# Tuning a helical minibinder against LRB_898

The target is LRB_898, a UPF0398 protein from Ligilactobacillus. Its site is an extended surface of helices and loops, where hydrophobic patches lie among charged side chains.

Target sequence: MRLWITGYRSYELGIFNDNDPKVAVIKYCLENNLNSLLEKGLEWVITGGQLGTEQWALEVAEKIAMTNFELKTSLMYPFSEFGSNWKEDKKIKLKELEENCDFSAKVSSRPYESPQQLRNYQRFMLEHTEGCLLLYDKENEGKSRYDYEAILRHQENNDYFLQTIDMFDLQDASEQYQETQSYGLHSDDSLL

Starting binder, 63 residues: NIDLAKLSPADREILRNPDVFIRAIRESIREVREEDRAAGRDGRSDRDYDRDWRRDEMYERRQ

In silico complex, binder last:
Amino acid sequence: MRLWITGYRSYELGIFNDNDPKVAVIKYCLENNLNSLLEKGLEWVITGGQLGTEQWALEVAEKIAMTNFELKTSLMYPFSEFGSNWKEDKKIKLKELEENCDFSAKVSSRPYESPQQLRNYQRFMLEHTEGCLLLYDKENEGKSRYDYEAILRHQENNDYFLQTIDMFDLQDASEQYQETQSYGLHSDDSLL
Amino acid sequence: NIDLAKLSPADREILRNPDVFIRAIRESIREVREEDRAAGRDGRSDRDYDRDWRRDEMYERRQ
């Protein structure tokens, strides 16, 4: 199975750097979901490289792939020069993610010019994947509402897998993460 | 593996308390959505979709 992963942007979650503690919980949740999906025949994780869910998921997938050779990663940019105007540290991070992928390409060969490129990207992702893992809660609307609605329409005529990570899932992950860290939080883990 | 000694008290509380974690996320999503509404963005038109993309770029230039 080729899995598209997307969801909330980092700024939607109030996250402006990866040292934010919320990132550790979100990555833990993503890791649990990906490990479960590996048991169900996950073969490809495919993202667009957006800051937030897409980059965190790609990081987690690349880590899992180091010890699970059946898992491949792909960075499918929506258009050329994606991220070129970002701050230097973010451009460096994106380049590192790309270098660690098994495949990367640009869906549009031109820089961003119009929303048609974003609709074309969404259609490409739906047509080249069998499912989506979506960090999105329909009760808490965000930028991924466009993708959520498009997936639902696509499912009308296609067998397409959708798994959401909503606020209940994130709360469960936070509880589990706390349990895995409680002994470490009382011991001196400062140099680990 | 997060170094707790480097976190603010508020950030440590996010890791220790799932309710604090969820509230922080939900409040941030709501604040961004309210900013969109105040600017007249409903998220259903090509113009709104274009502005949403440009807003992402603006945040990444400043952050």
């Amino acid at each position: 199975m080729r899995l598209w992963i997307t969801g909330y942007r980092s700024y939607e979650l109030g996250i402006f750097n990866d040292n934010d503690p919320k990132v550790a919980v979100i990555k833990y949740c993503l890791e649990n979901n990906l490990n479960s999906l590996l048991e169900k025949g996950l073969e490809w994780v495919i993202t667009g490289g957006q800051l937030g869910t897409e980059q965190w998921a790609l990081e987690v997938a690349e880590k899992i792939a180091m010890t699970n050779f059946e898992l491949k990663t792909s960075l499918m940019y929506p258009f050329s020069e994606f991220g070129s105007n970002w701050k230097e540290d973010k451009k460096i991070k994106l380049k590192e993610l790309e270098e660690n992928c098994d495949f990367s390409a640009k869906v549009s060969s031109r820089p961003y010019e119009s929303p048609q490129q974003l609709r074309n990207y969404q259609r490409f992702m739906l047509e080249h994947t069998e499912g989506c893992l979506l960090l999105y809660d329909k009760e808490n609307e965000g930028k991924s509402r466009y993708d959520y609605e498009a997936i639902l329409r696509h499912q009308e005529n296609n067998d397409y897998f959708l798994q959401t990570i909503d606020m209940f899932d994130l709360q469960d992950a936070s509880e589990q993460y706390q349990e895995t860290q409680s002994y470490g939080l009382h011991s001196d883990d400062s140099l680990l | 593996n997060i170094d707790l000694a480097k976190l603010s008290p508020a950030d440590r509380e996010i890791l220790r308390n799932p309710d604090v974690f969820i509230r922080a996320i939900r409040e941030s999503i709501r604040e961004v959505r309210e900013e969109d509404r105040a600017a007249g963005r409903d998220g259903r038109s090509d113009r709104d979709y274009d502005r949403d993309w440009r807003r992402d770029e603006m945040y990444e230039r400043r952050q």

The binder has three helices. The first rests against target P21, the second runs from target S174 past M167 to Y11, and the third reaches from target Y146 past Y112 to W86. Each candidate mutates the parent, meaning the best design so far. All structures, and all verdicts on whether binding improves, worsens or holds, are computed rather than measured.

## Candidate 1

Helix 3 takes D to S at position 46, E to R at 57, Y to F at 59 and R to E at 61. Predicted affinity is about unchanged. Serine gives up the salt bridge to target R119, while F59 keeps target Y11 and adds F16, and the E61 backbone hydrogen-bonds to target K87. These gains and losses may offset one another.

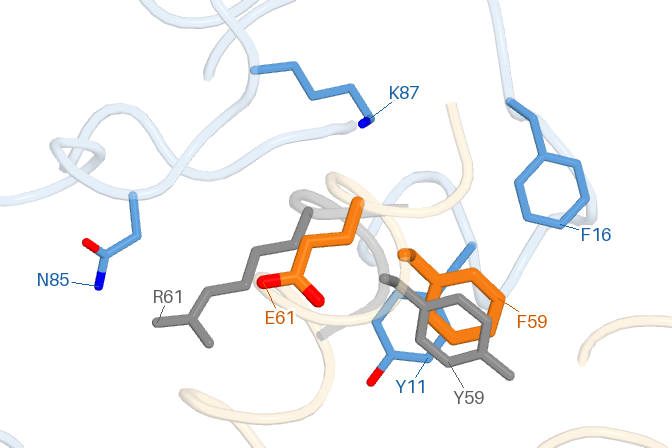
R to E at 61 and Y to F at 59, with old side chains gray, new ones orange, and target Y11, F16, N85 and K87 blue. In every panel, a dashed line is a polar contact in that particular model; a bond that most other predictions lack is treated as absent in the text.

## Candidate 2

With R to H at position 16 and I to F at 25, the binder is predicted to bind far more weakly. In the parent, the R16 backbone hydrogen-bonds to target Q178, and I25 sits between target K22 and M167. A phenyl ring may be too bulky there, but the mutant cannot be placed reliably enough to check.

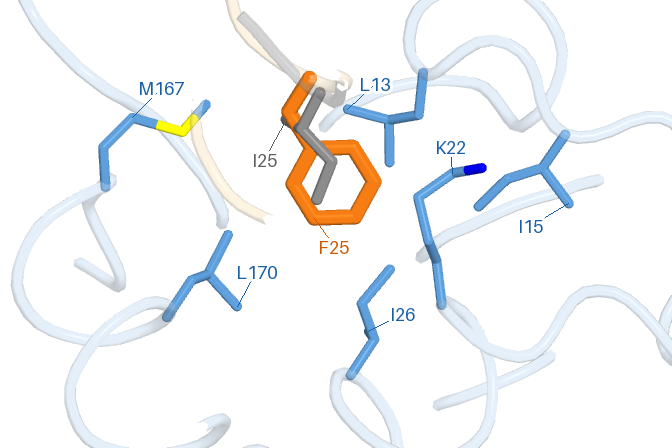
I to F at 25, with target L13, K22, M167 and L170.

## Candidate 3

The mutations are R to M at position 44, in the loop before helix 3, and Y to W at 49, within that helix. The modelled interaction gets stronger, and this becomes the parent. M44 trades a salt bridge with target E149 for packing against target R145, Y146 and E149. W49 keeps target L118 and Y146, leaves P115, and reaches R119 and Q122. Together they probably bury more surface around target Y146.

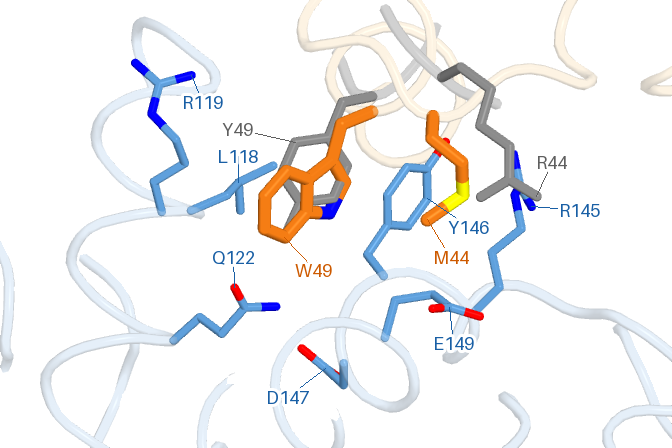
Y to W at 49 and R to M at 44, with target L118, R119, Q122, R145, Y146 and E149.

## Candidate 4

This candidate combines L to W at position 4, E to M at 57, Y to R at 59 and R to A at 61. Predicted affinity increases, and all four are carried forward. E57 only grazes the target, whereas M57 lies against target Y112, a plausible hydrophobic gain. W4 finds target L185, and A61 keeps target N85. R59 hydrogen-bonds to target Y11, though it sits near the positive K143. No single mutation can take the credit.

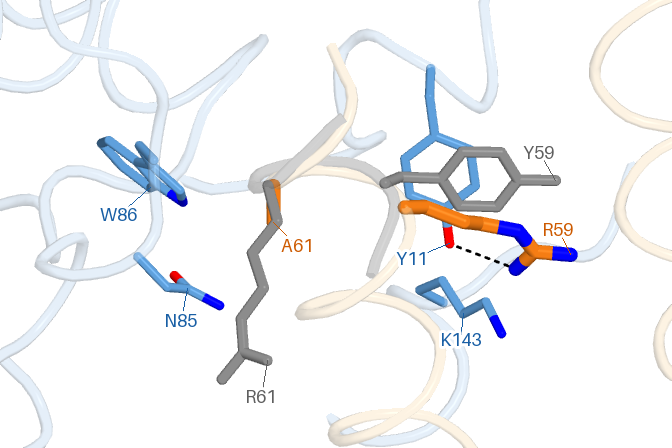
Y to R at 59 and R to A at 61, with target Y11, N85, W86 and K143.

## Candidate 5

Here I to V at position 22 and I to L at 25 join W to H at 53 and E to Q at 60. The set comes out ahead in the prediction and becomes the parent. V22, L25 and H53 shed contacts with target L170, M167 and R9, respectively. Q60 replaces a salt bridge to target R9 with hydrogen bonds to target Q50 and the L51 backbone, and adds packing against Y11 and W86. Unlike a carboxylate, its amide can donate hydrogen bonds, which may suit this pocket.

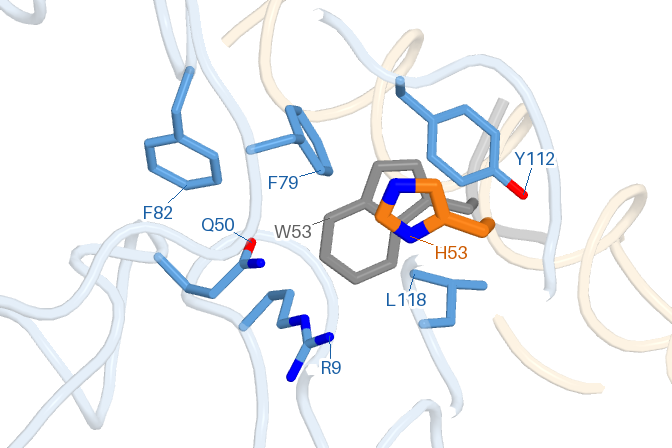
W to H at 53, with target R9, F79, Y112 and L118.

## Candidate 6

The changes are V to A at position 32, W to R at 49, M to Y at 57 and A to R at 61. Predicted affinity decreases sharply. R49 loses target L118 and Q122 and brings positive charge near target R119 and R153, a likely penalty. A32 no longer reaches target Y11, while positions 57 and 61 keep their partners.

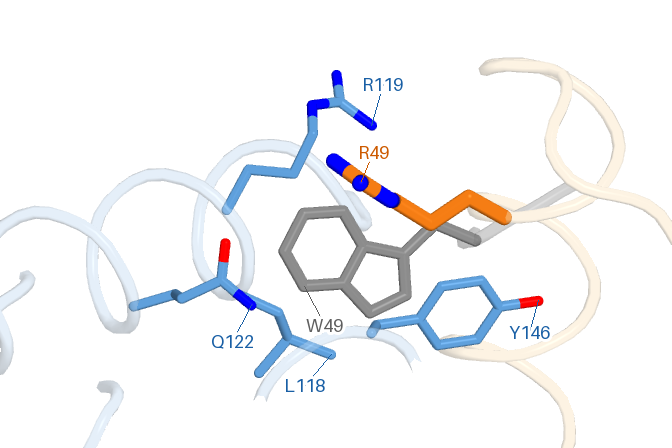
W to R at 49, with target L118, R119, Q122 and Y146.

## Candidate 7

Four starting residues return: M to R at position 44, W to Y at 49, H to W at 53 and Q to E at 60. The modelled interaction gets much weaker. R44 has no stable partner, Y49 holds only target Y146, and E60 loses the hydrogen bonds to target Q50 and L51. The grip seems to loosen at both ends of helix 3.

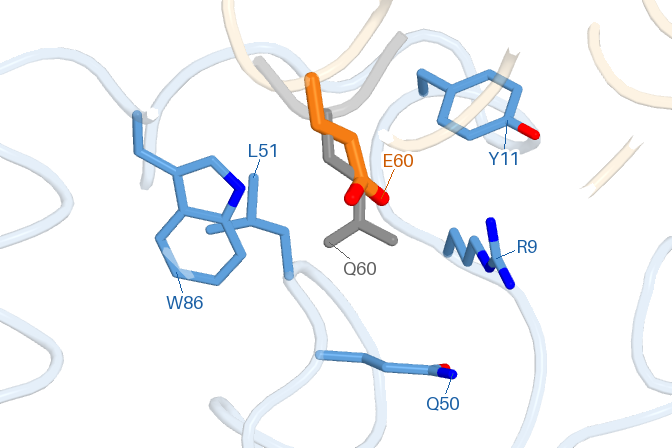
Q to E at 60, with target R9, Y11, Q50, L51 and W86.

## Candidate 8

Together, W to N at position 4, N to M at 17, F to Q at 21 and S to N at 28 are predicted to be very harmful. Q21 hydrogen-bonds to target S174 but abandons V25 and L170, nonpolar side chains that a phenyl ring probably covers better. N4 loses target Q181, M17 stays peripheral, and N28 still hydrogen-bonds to the target backbone.

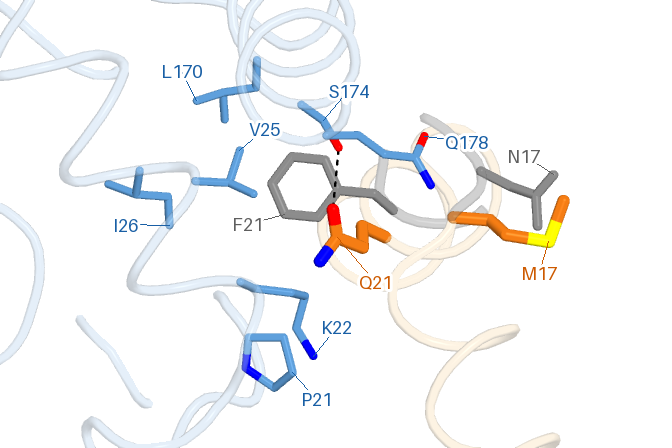
F to Q at 21 and N to M at 17, with target K22, V25, L170, S174 and Q178.

## Candidate 9

This one carries I to R at position 29, M to R at 44, H to L at 53 and Q to E at 60. It comes out far behind in the prediction. R29 gains a salt bridge to target E12, but R44 sits by the like-charged target R145, L53 loses target L118, and E60 leaves its pocket. The new polar contacts apparently cannot cover those losses.

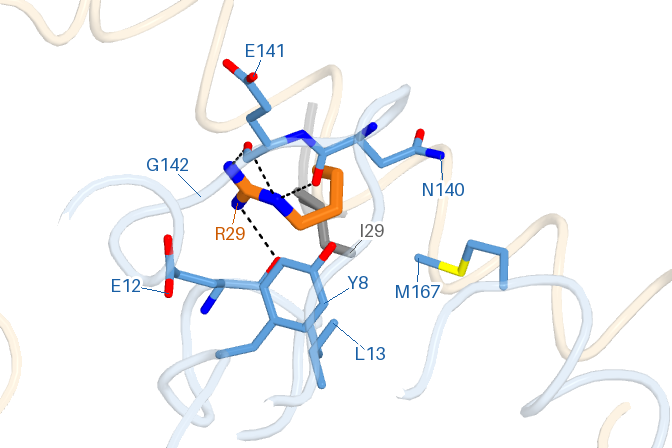
I to R at 29, with target Y8, E12, L13, N140 and E141.

## Candidate 10

The mutations are R to I at position 12, L to Q at 15, I to Y at 29 and Q to M at 63. The binder is predicted to bind much more weakly. Y29 loses the packing against target Y8 and L13, and M63 cannot make glutamine's hydrogen bonds to target S10 and the I15 backbone. Either could matter. Q15 stays on target P21, and position 12 remains outside the interface.

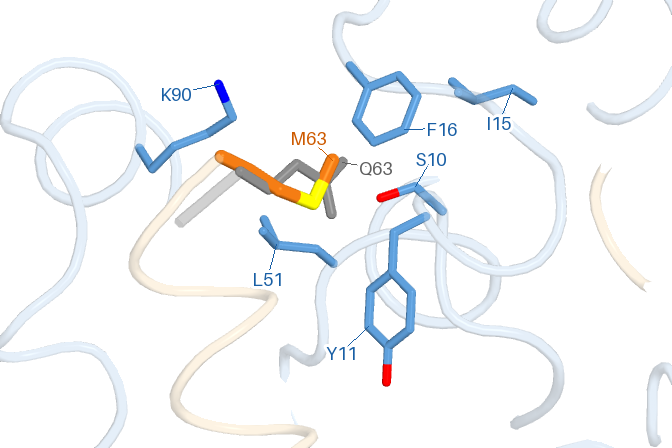
Q to M at 63, with target S10, Y11, I15, F16 and L51.

## Candidate 11

With V to I at position 22, W to R at 49, H to W at 53 and Q to E at 60, predicted affinity decreases. I22 regains target L170, and both W53 and E60 regain target R9. However, R49 drops target L118, R119 and Q122, and E60 lacks the amide's hydrogen bonds, which seems the greater cost.

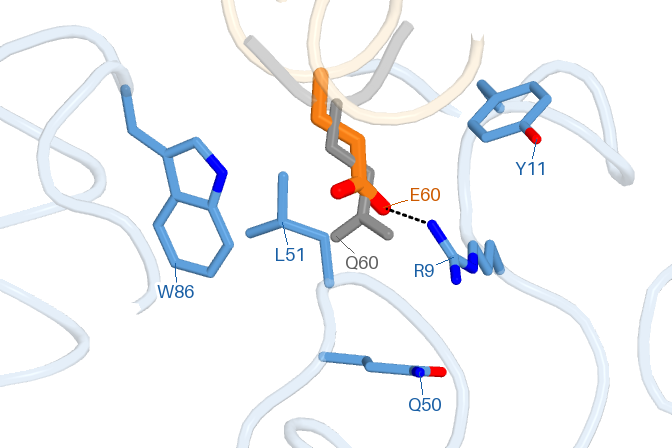
Q to E at 60, beside target R9, Y11, Q50 and L51.

## Candidate 12

Two conservative mutations in helix 2, D to E at position 19 and R to K at 26, are predicted to be harmless, with no clear gain, so the parent stays. E19 loses the hydrogen bond to target Q171, and K26 lies against target M167 instead of N140. Neither original contact looks essential.

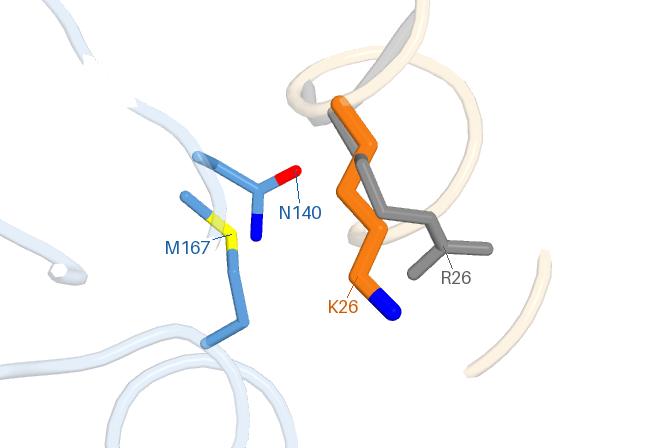
R to K at 26, with target N140 and M167.

## Candidate 13

Here the binder takes S to Y at position 28, D to Y at 42, H to W at 53 and Q to M at 60. The modelled interaction holds about level, and the parent is kept. Y28 loses serine's hydrogen bonds to the target backbone but reaches target F16. Y42 engages target E141 and R145, and W53 adds target Q50 and F82. M60 fills glutamine's pocket without hydrogen bonds, so added packing may be replacing polar contacts.

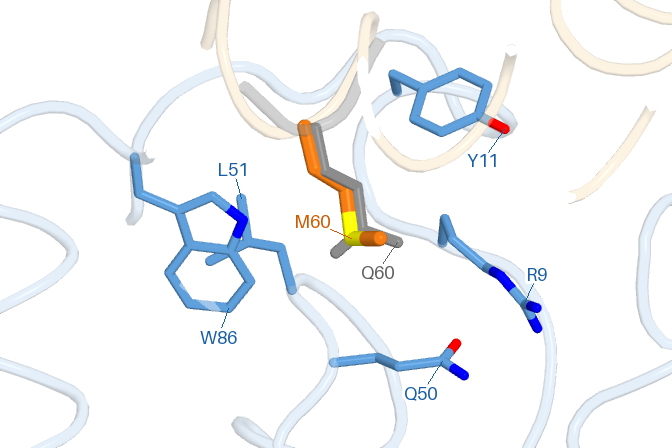
Q to M at 60, with target Y11, Q50, L51 and W86.

## Candidate 14

Helix 2 receives P to R at position 18, D to E at 19, F to L at 21 and I to L at 29. Predicted affinity decreases steeply. The binder shifts, with R18 and L21 landing by target W44, and L29 by target M76 and F103, away from the original site. I read these new contacts as a sign that helix 2 has lost its fit.

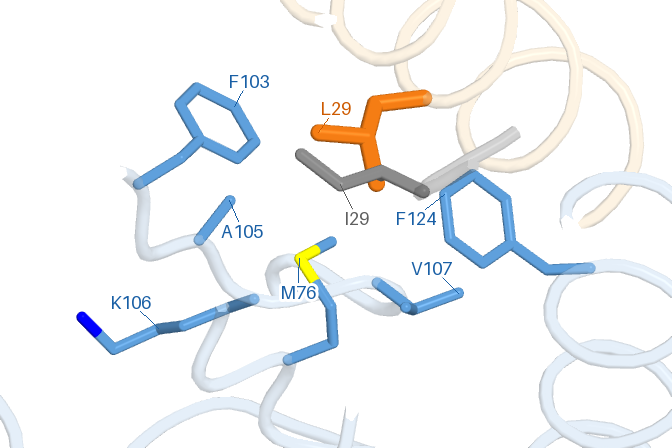
I to L at 29, with the old binder laid onto the new pose beside target M76, F103, V107 and F124.

## Candidate 15

The set is A to S at position 5, N to S at 17, D to P at 50 and R to E at 59. It is predicted to be strongly harmful. P50 loses the hydrogen bond to target Y112, and proline, lacking a backbone NH, may also distort helix 3. E59 still rests on target Y11, and the two serines make little or no contact.

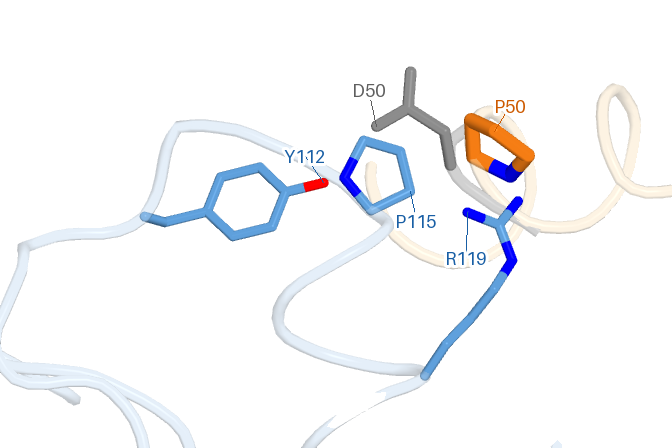
D to P at 50, with target Y112, P115 and R119.

## Candidate 16

After R to E at position 12, F to N at 21, M to W at 44 and R to E at 59, the modelled interaction gets weaker. N21 only brushes target K22 and S174 and leaves V25 and L170, the most visible loss. W44 and E59 keep the same packing partners, and E12 of the binder has none.

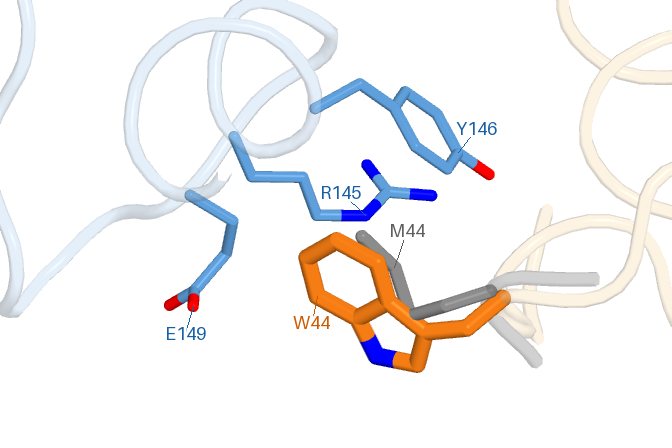
M to W at 44, with target R145, Y146 and E149.

## Candidate 17

Pairing S to Y at position 28 with A to I at 61 comes out behind in the prediction. Y28 again exchanges hydrogen bonds to the backbone of target E12 and G14 for packing against G14 and F16, while I61 keeps target N85. Other mutations may have offset that exchange in candidate 13, or isoleucine may carry a cost the contacts do not show.

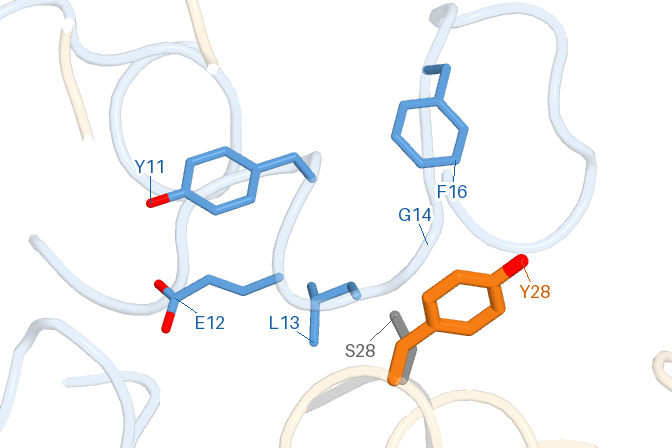
S to Y at 28, with target E12, L13, G14 and F16.

## The resulting design

Candidate 5 is the best overall and is predicted to bind far more tightly than the start. It accumulates the mutations of candidates 3, 4 and 5: W4, V22, L25, M44, W49, H53, M57, R59, Q60 and A61.

Final sequence: NIDWAKLSPADREILRNPDVFVRALRESIREVREEDRAAGRDGMSDRDWDRDHRRDMMRQARQ

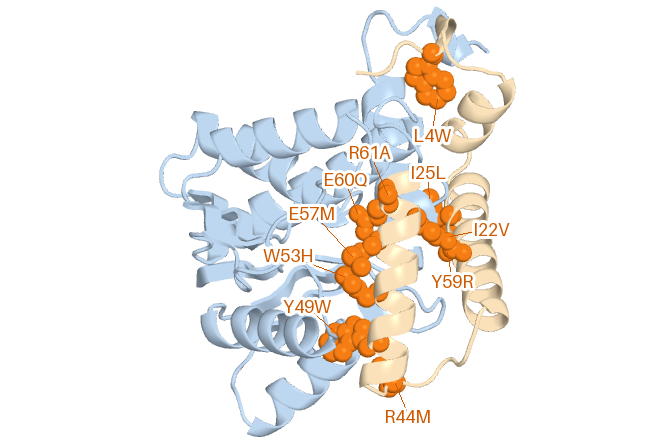
The final complex, with the target pale blue, the binder pale orange, and side chains that differ from the start as orange spheres.

## What this target wants

Because the mutations come in groups, preferences at single positions are inferences. Around helix 3, the predictions favor broad nonpolar packing: tryptophan at binder position 49 against target L118 and Y146, methionine at 44 beside it, and methionine at 57 on target F79 and Y112. At 60 they favor a neutral side chain by target Q50, L51 and W86, with glutamine retained and methionine apparently tolerated. Binder D36, D52 and D56 pair with target K143, R145 and R9, though they are never varied.

Along helix 2, the predictions favor keeping phenylalanine at 21 over target V25 and L170, isoleucine at 29 against target Y8 and L13, an aliphatic residue at 25, and probably serine at 28 for its hydrogen bonds to the target backbone. Binder positions 19 and 26 accept conservative swaps.

The predictions disfavor sets that put arginine at 44 or 49 near the target's basic residues, a polar residue at 21, glutamate at 60, or proline inside helix 3. On this charged surface, they tend to favor preserving hydrophobic packing over gaining another salt bridge.